Scientist: The binder covers a stretch of strand surface on the target, a DUF4136 domain-containing protein from Gammaproteobacteria.

The target sequence is: MITRYHLTALISGLTLLLSVPVNSQVFPRGNGLSLSGVNQFDLYVQLSDWQDINADQTEFRRQALEALATRLASVGITRRSASRDYLLCNVRATQSNGLVAYTTTPEYWNLRSTDVHTLLWQNEAIAIVDQAEFSTELVASACADHIMAEWSKWNPAT

The starting 88-residue minibinder is: MSDLYEFDFLEMRLKSKSGKTLTIKWEDKKLEYDGKVVPIDNYDSALSFALKKALNFVTKNGDYKLFMRKRAPQDSDSDSSFEVEVKR

The predicted pose of the binder on its target:
Amino acid sequence: MITRYHLTALISGLTLLLSVPVNSQVFPRGNGLSLSGVNQFDLYVQLSDWQDINADQTEFRRQALEALATRLASVGITRRSASRDYLLCNVRATQSNGLVAYTTTPEYWNLRSTDVHTLLWQNEAIAIVDQAEFSTELVASACADHIMAEWSKWNPAT
Amino acid sequence: MSDLYEFDFLEMRLKSKSGKTLTIKWEDKKLEYDGKVVPIDNYDSALSFALKKALNFVTKNGDYKLFMRKRAPQDSDSDSSFEVEVKR
């Protein structure tokens, strides 16, 4: 009876950000965030806490980055290594007894000047899944879906 | 850079089918575990602590519902919450 999470859609639906005044100076939006017309930024994946996960960190990071890039490209957001803006997908994970508990924390940053990085936006999700379901795609999709939801607020009507 | 951006309120609650509960709350650089203050004052360590306690709770108790609430550090009412049910 192992097989599936049964998510209650009502509760997930209640996490939709109901009242945030868009484009205000309110965290988790830093001063100066603008995603209007943005179709390029750089991408990184960081594994900031990686305990007892049976997967090579370097390879997991590489695959998650590739999945993240592919997911964002599917909606027209291209990875650009020369961009001063970047999305950092920060992951913490720990495993025990066939379960993985993890966070995904997408962070949107701007390099304002030499060595000054300004956090402009972030979000965060916490989840616990069966080990067999923990994957680079799961992590990449979580980060991508959060930034795409924010991006859509700045780019309505498709 | 660790102080540039963090939620100033985060609450994680787990409840097992048998009624056991776990509550971890982060507010204004103070971490509480089931009502007791934990001497962790940075957000990254608090998240790592929460993950380990959540995993231990689920390992011991099986089925659970996860409720999480978080708030940005501004005066905004932009709380978000979600619940995940995991059955074993």

What is that surface like?

Colleague: It mixes nonpolar side chains, including the target's L99, A101, I126 and I128, with charged ones such as R92 and E124. Every structure and binding effect here is predicted, not measured.

Scientist: Does changing the binder's Y to Q at position 43 and T to R at position 59 enhance affinity?

Colleague: No, predicted affinity is diminished. In the first helix, Y43 hydrogen-bonds to and rests against the target's E124, while T59 touches its N97. The variant has no reliable pose, so neither change can be singled out. The starting design remains the current lead.

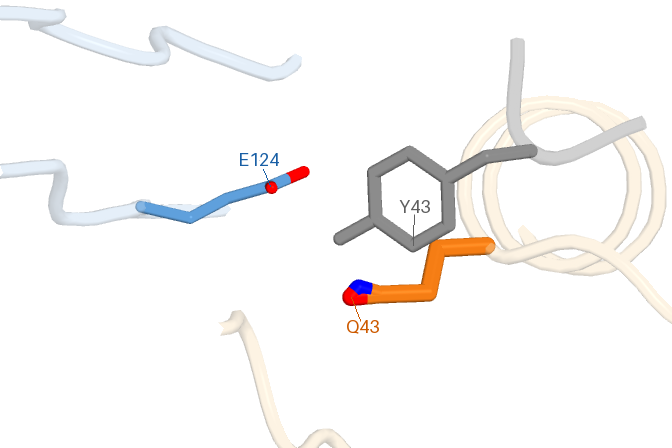
Y to Q at position 43 near E124, with the old side chain gray, the new one orange and the target blue. Throughout, dashed lines are the polar contacts of just the one model drawn; the text follows the consensus of the predictions, so the two can differ.

Scientist: Do M to R at position 1 and L to K at position 51 make a better binder?

Colleague: No, a poorer one is predicted, with no dependable placement. M1 has no consistent contact, but L51 lies against the target's A101, Y102 and T103. Burying a charge there may be costly.

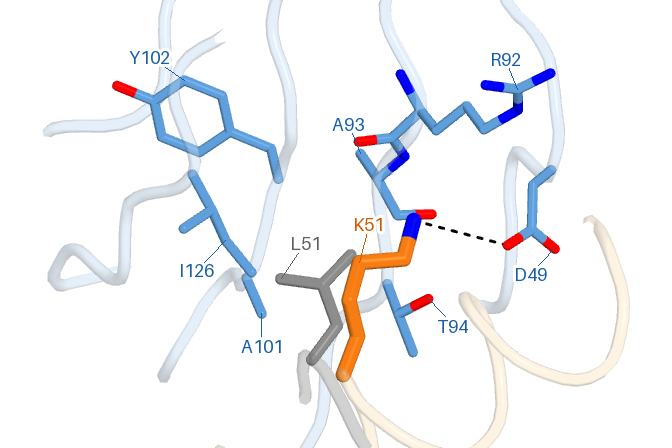
L to K at position 51, near the target's R92, A101 and Y102.

Scientist: Would L to F at position 55 with S to D at position 76 beat the current lead?

Colleague: Probably not; it is expected to fall short. L55 nestles among the target's T94, Q95, S96, L99 and A101, whereas S76 lacks a regular partner. A ring may crowd that site, though the variant's pose is too uncertain to tell.

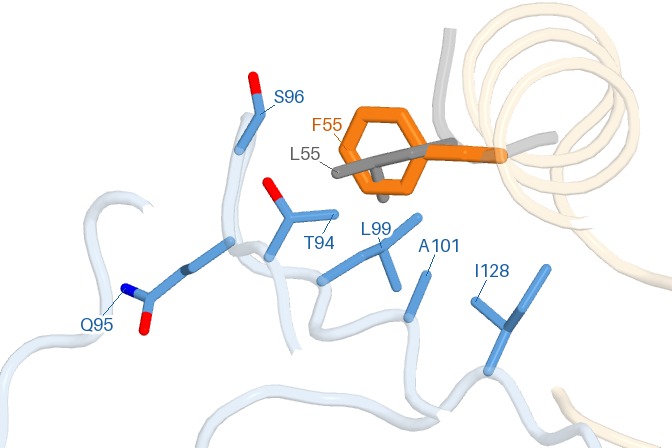
L to F at position 55, near the target's T94, L99 and A101.

Scientist: Do L to Y at position 51 and E to D at position 85 weaken or strengthen the grip?

Colleague: They weaken the predicted grip, again leaving no trustworthy pose. E85 has no stable contact, so I suspect tyrosine is too bulky for the leucine's place by the target's A101.

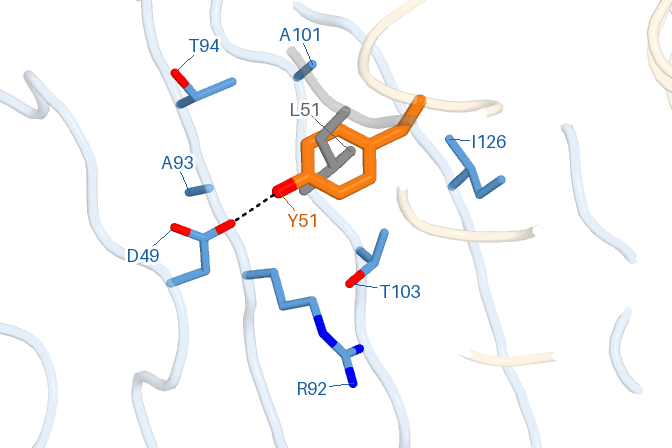
L to Y at position 51, near the target's R92, A101 and T103.

Scientist: Rate D to I at position 79: helps, hurts or neutral?

Colleague: It helps predicted binding greatly and becomes the current lead. Neither residue holds a contact with the target, but the binder repositions, bringing its F7 against the target's Q122, A54 against I128 and M68 against E124. Isoleucine suits strands, so it may act indirectly by steadying this one.

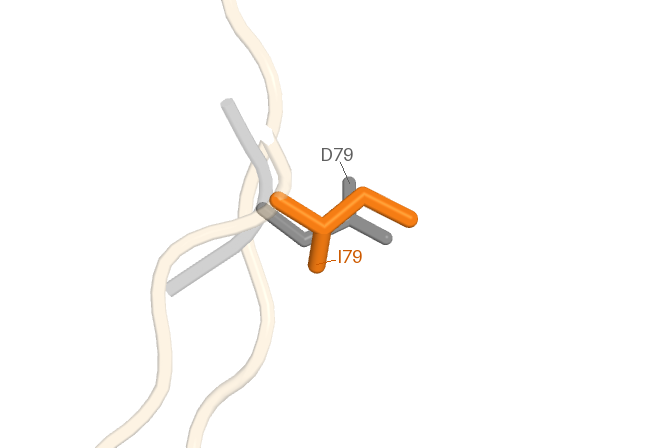
D to I at position 79, with no target residue near enough to show.

Scientist: How does binding shift, if at all, with D to T at position 75?

Colleague: It shifts sharply downward in the prediction. This loop aspartate only grazes the target's R29; threonine keeps no contact, and the binder moves. Lost charge attraction may contribute, but so faint a contact hardly explains the drop.

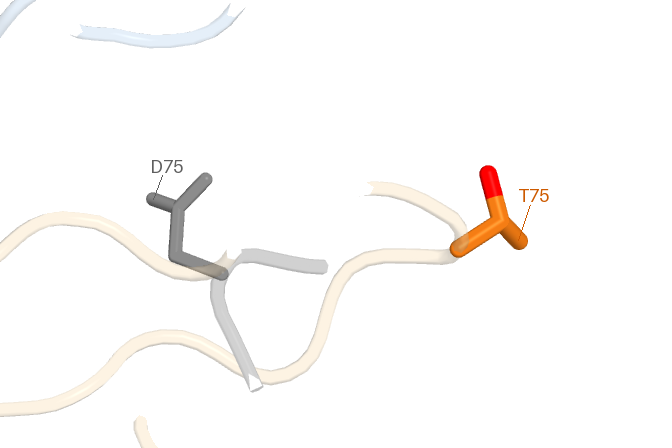
D to T at position 75, with the earlier binder superimposed and no target residue in range.

Scientist: Does Y to H at position 43 enhance affinity?

Colleague: No, computed affinity is greatly diminished. Histidine keeps the hydrogen bond to the target's E124, but the binder shifts, its A54 leaving I128 and its M68 leaving E124. Perhaps tyrosine's reach sets the spacing for that packing.

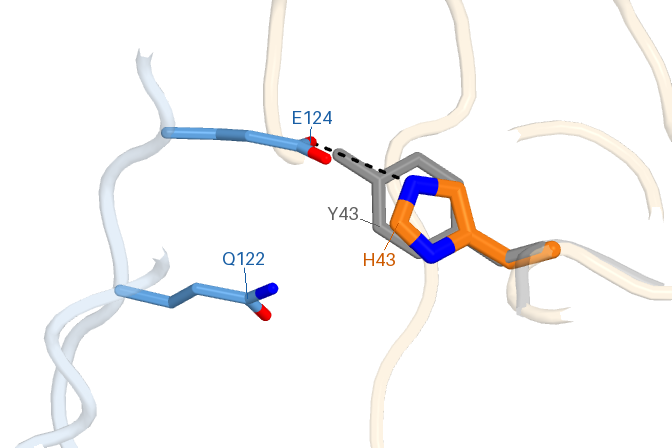
Y to H at position 43, near the target's Q122 and E124.

Scientist: Is the version with D to S at position 3 and L to I at position 51 a better binder?

Colleague: Yes, far better by prediction, and both changes enter the current lead. S3 brushes the target's W109, L119 and Q122, where aspartate had no lasting contact. I51 keeps the target's R92, A101 and Y102 and trades T103 for A93 and T94, while the binder's L47 picks up T103 in the adjusted pose. A compact, branched side chain may fit better here than lysine or tyrosine, though the credit cannot be divided between the two changes.

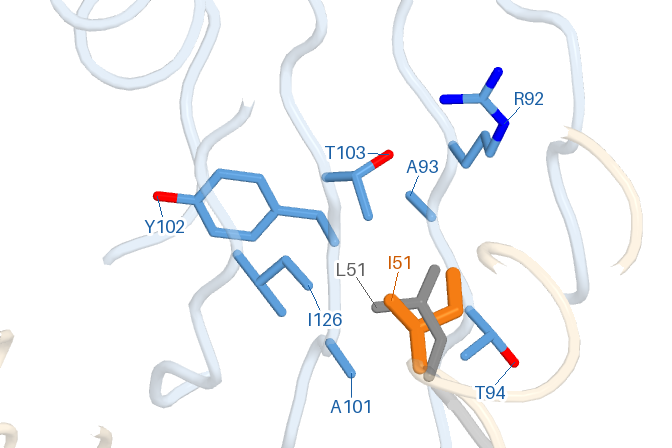
L to I at position 51, among the target's R92, A93, T94, A101 and Y102.

Scientist: Would D to S at position 44 with S to E at position 80 beat the current lead?

Colleague: Probably not; they are predicted to be about even, so the lead stays. Position 44 swaps a salt bridge with the target's R92 for a hydrogen bond, which may suffice. Position 80 loses a faint touch on the target's L7, and the binder's M68 slips off E124 as the pose moves.

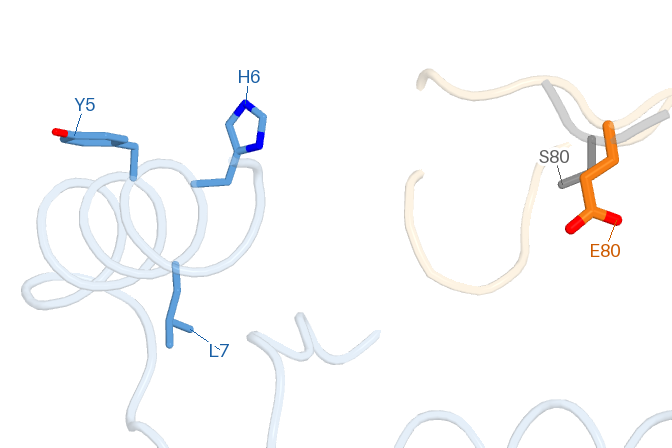
S to E at position 80, near the target's Y5, H6 and L7.

Scientist: Do K to R at position 70 and D to N at position 77 weaken or strengthen the grip?

Colleague: They weaken the modelled grip substantially. K70 hydrogen-bonds to the target's N123 and the backbone of E124. Arginine instead lies against E124 and forms a salt bridge, in a shifted pose. Position 77 has no steady partner either way, so the lost hydrogen bonds are the likelier cause.

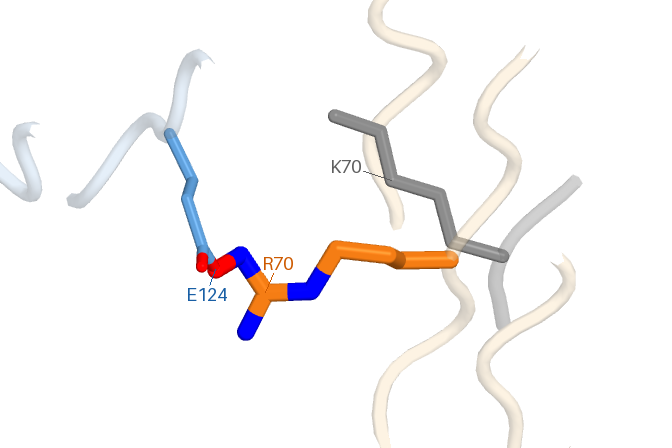
K to R at position 70, near the target's E124, with the earlier binder superimposed.

Scientist: How do you rate S to L at position 78?

Colleague: Neutral for predicted binding, so it is not kept. Serine skims the target's T8 and leucine holds no contact. The pose moves, but that touch seems dispensable.

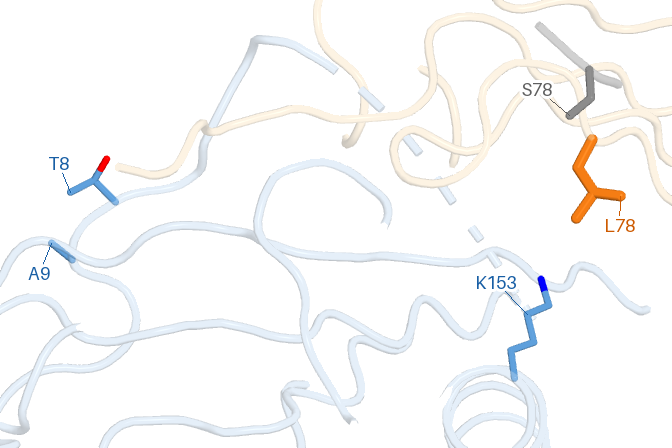
S to L at position 78, near the target's T8, A9 and K153.

Scientist: How does binding shift with Y to R at position 43?

Colleague: Downward, as computed. A salt bridge replaces the hydrogen bond to the target's E124, and the binder resettles. Its Y5 exchanges the target's L119 for G30 and its D44 packs closer to R92, but its A54 and L66 lose I128 and I126. As with histidine, lost nonpolar packing may be the cost.

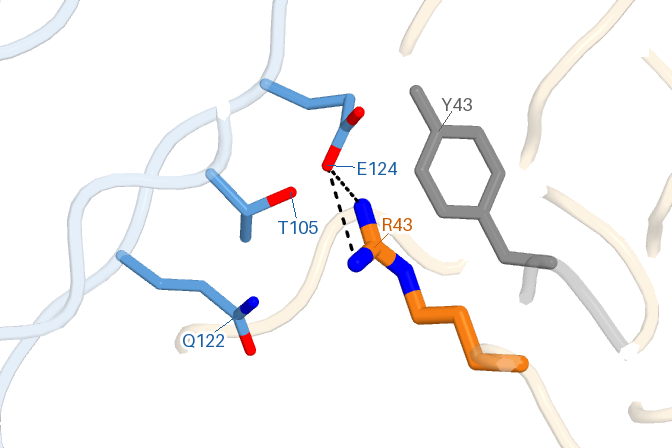
Y to R at position 43, near the target's T105, Q122 and E124.

Scientist: Do S to E at position 81 and F to K at position 82 enhance affinity?

Colleague: Yes, predicted affinity is enhanced, and both join the current lead. Position 81 has no consistent contact before or after. F82 rests on the target's A125, while lysine only grazes A127 and V129. The pose shifts and the binder's V86 reaches the target's L99, which may account for the gain, but neither change is isolated.

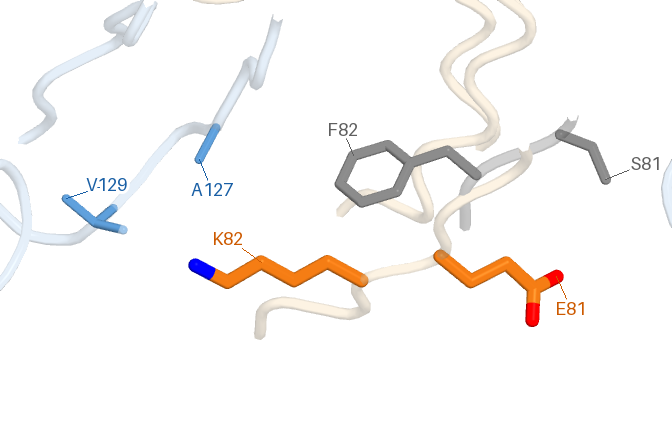
S to E at position 81 and F to K at position 82, near the target's A127 and V129, with the earlier binder superimposed.

Scientist: Does M to Y at position 68 make a better binder?

Colleague: No, a much poorer one is predicted. Methionine spans the target's E124 and I126; tyrosine keeps only I126. The binder's L10 and L47 also lose E124, and its A54 loses I128. A rigid ring probably fits less well than a flexible chain.

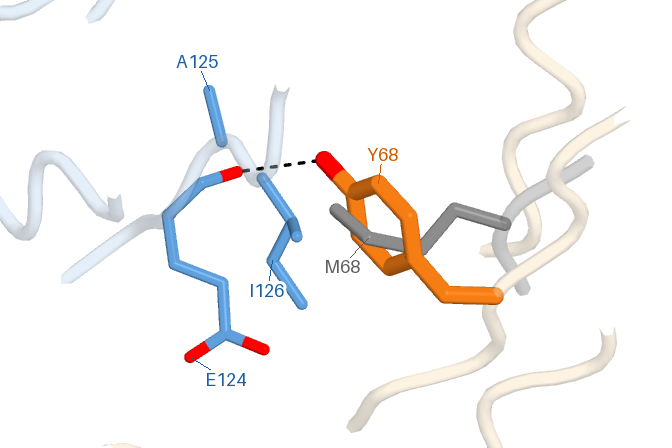
M to Y at position 68, near the target's E124, A125 and I126.

Scientist: Would Y to M at position 64 with I to V at position 79 beat the current lead?

Colleague: Probably not; it is predicted to fall short. Y64 lies against the target's I128 and hydrogen-bonds to its backbone, and methionine does neither. As the binder moves, its A54 leaves I128 and its V86 switches from L99 to I128. Position 79 stays out of contact, though an indirect effect remains possible.

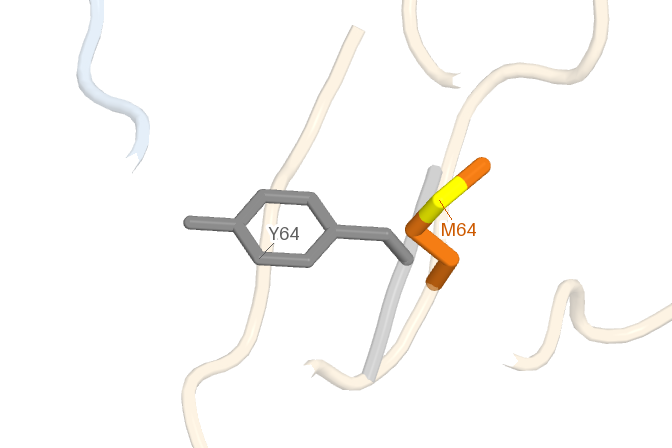
Y to M at position 64, with the earlier binder superimposed and no target residue in range.

Scientist: Which design comes out best overall?

Colleague: The one carrying S3, I51, I79, E81 and K82. It is predicted to bind far better than the start, with a confidently modelled interface.

Its sequence is: MSSLYEFDFLEMRLKSKSGKTLTIKWEDKKLEYDGKVVPIDNYDSALSFAIKKALNFVTKNGDYKLFMRKRAPQDSDSISEKEVEVKR

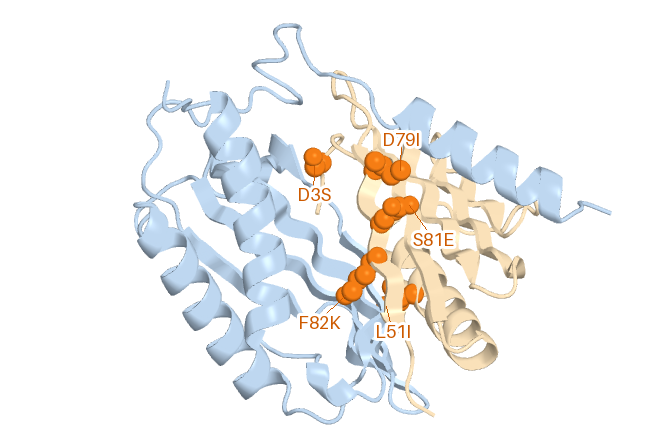
The whole final complex, with the target pale blue, the binder pale orange and side chains that differ from the start as orange spheres.

Scientist: What does this target want from a binder?

Colleague: The predictions favor aliphatic side chains on the binder's first helix: I51 and L55 over the target's T94 and A101, with A54 and V58 against I128. Around the target's N123, E124 and I126, they favor tyrosine at 43, flexible methionine at 68 and lysine at 70, with tyrosine at 64 bonding to the backbone of I128. Position 44 appears to need only a polar partner for R92. Away from the main interface, they favor isoleucine at 79 and aspartate at 75.

They argue against a ring at 68 and, from paired changes only, against charge at 51 or rings at 51 and 55. They also disfavor arginine at 43 or 70, where a new salt bridge to the target's E124 comes at the expense of existing packing or hydrogen bonds.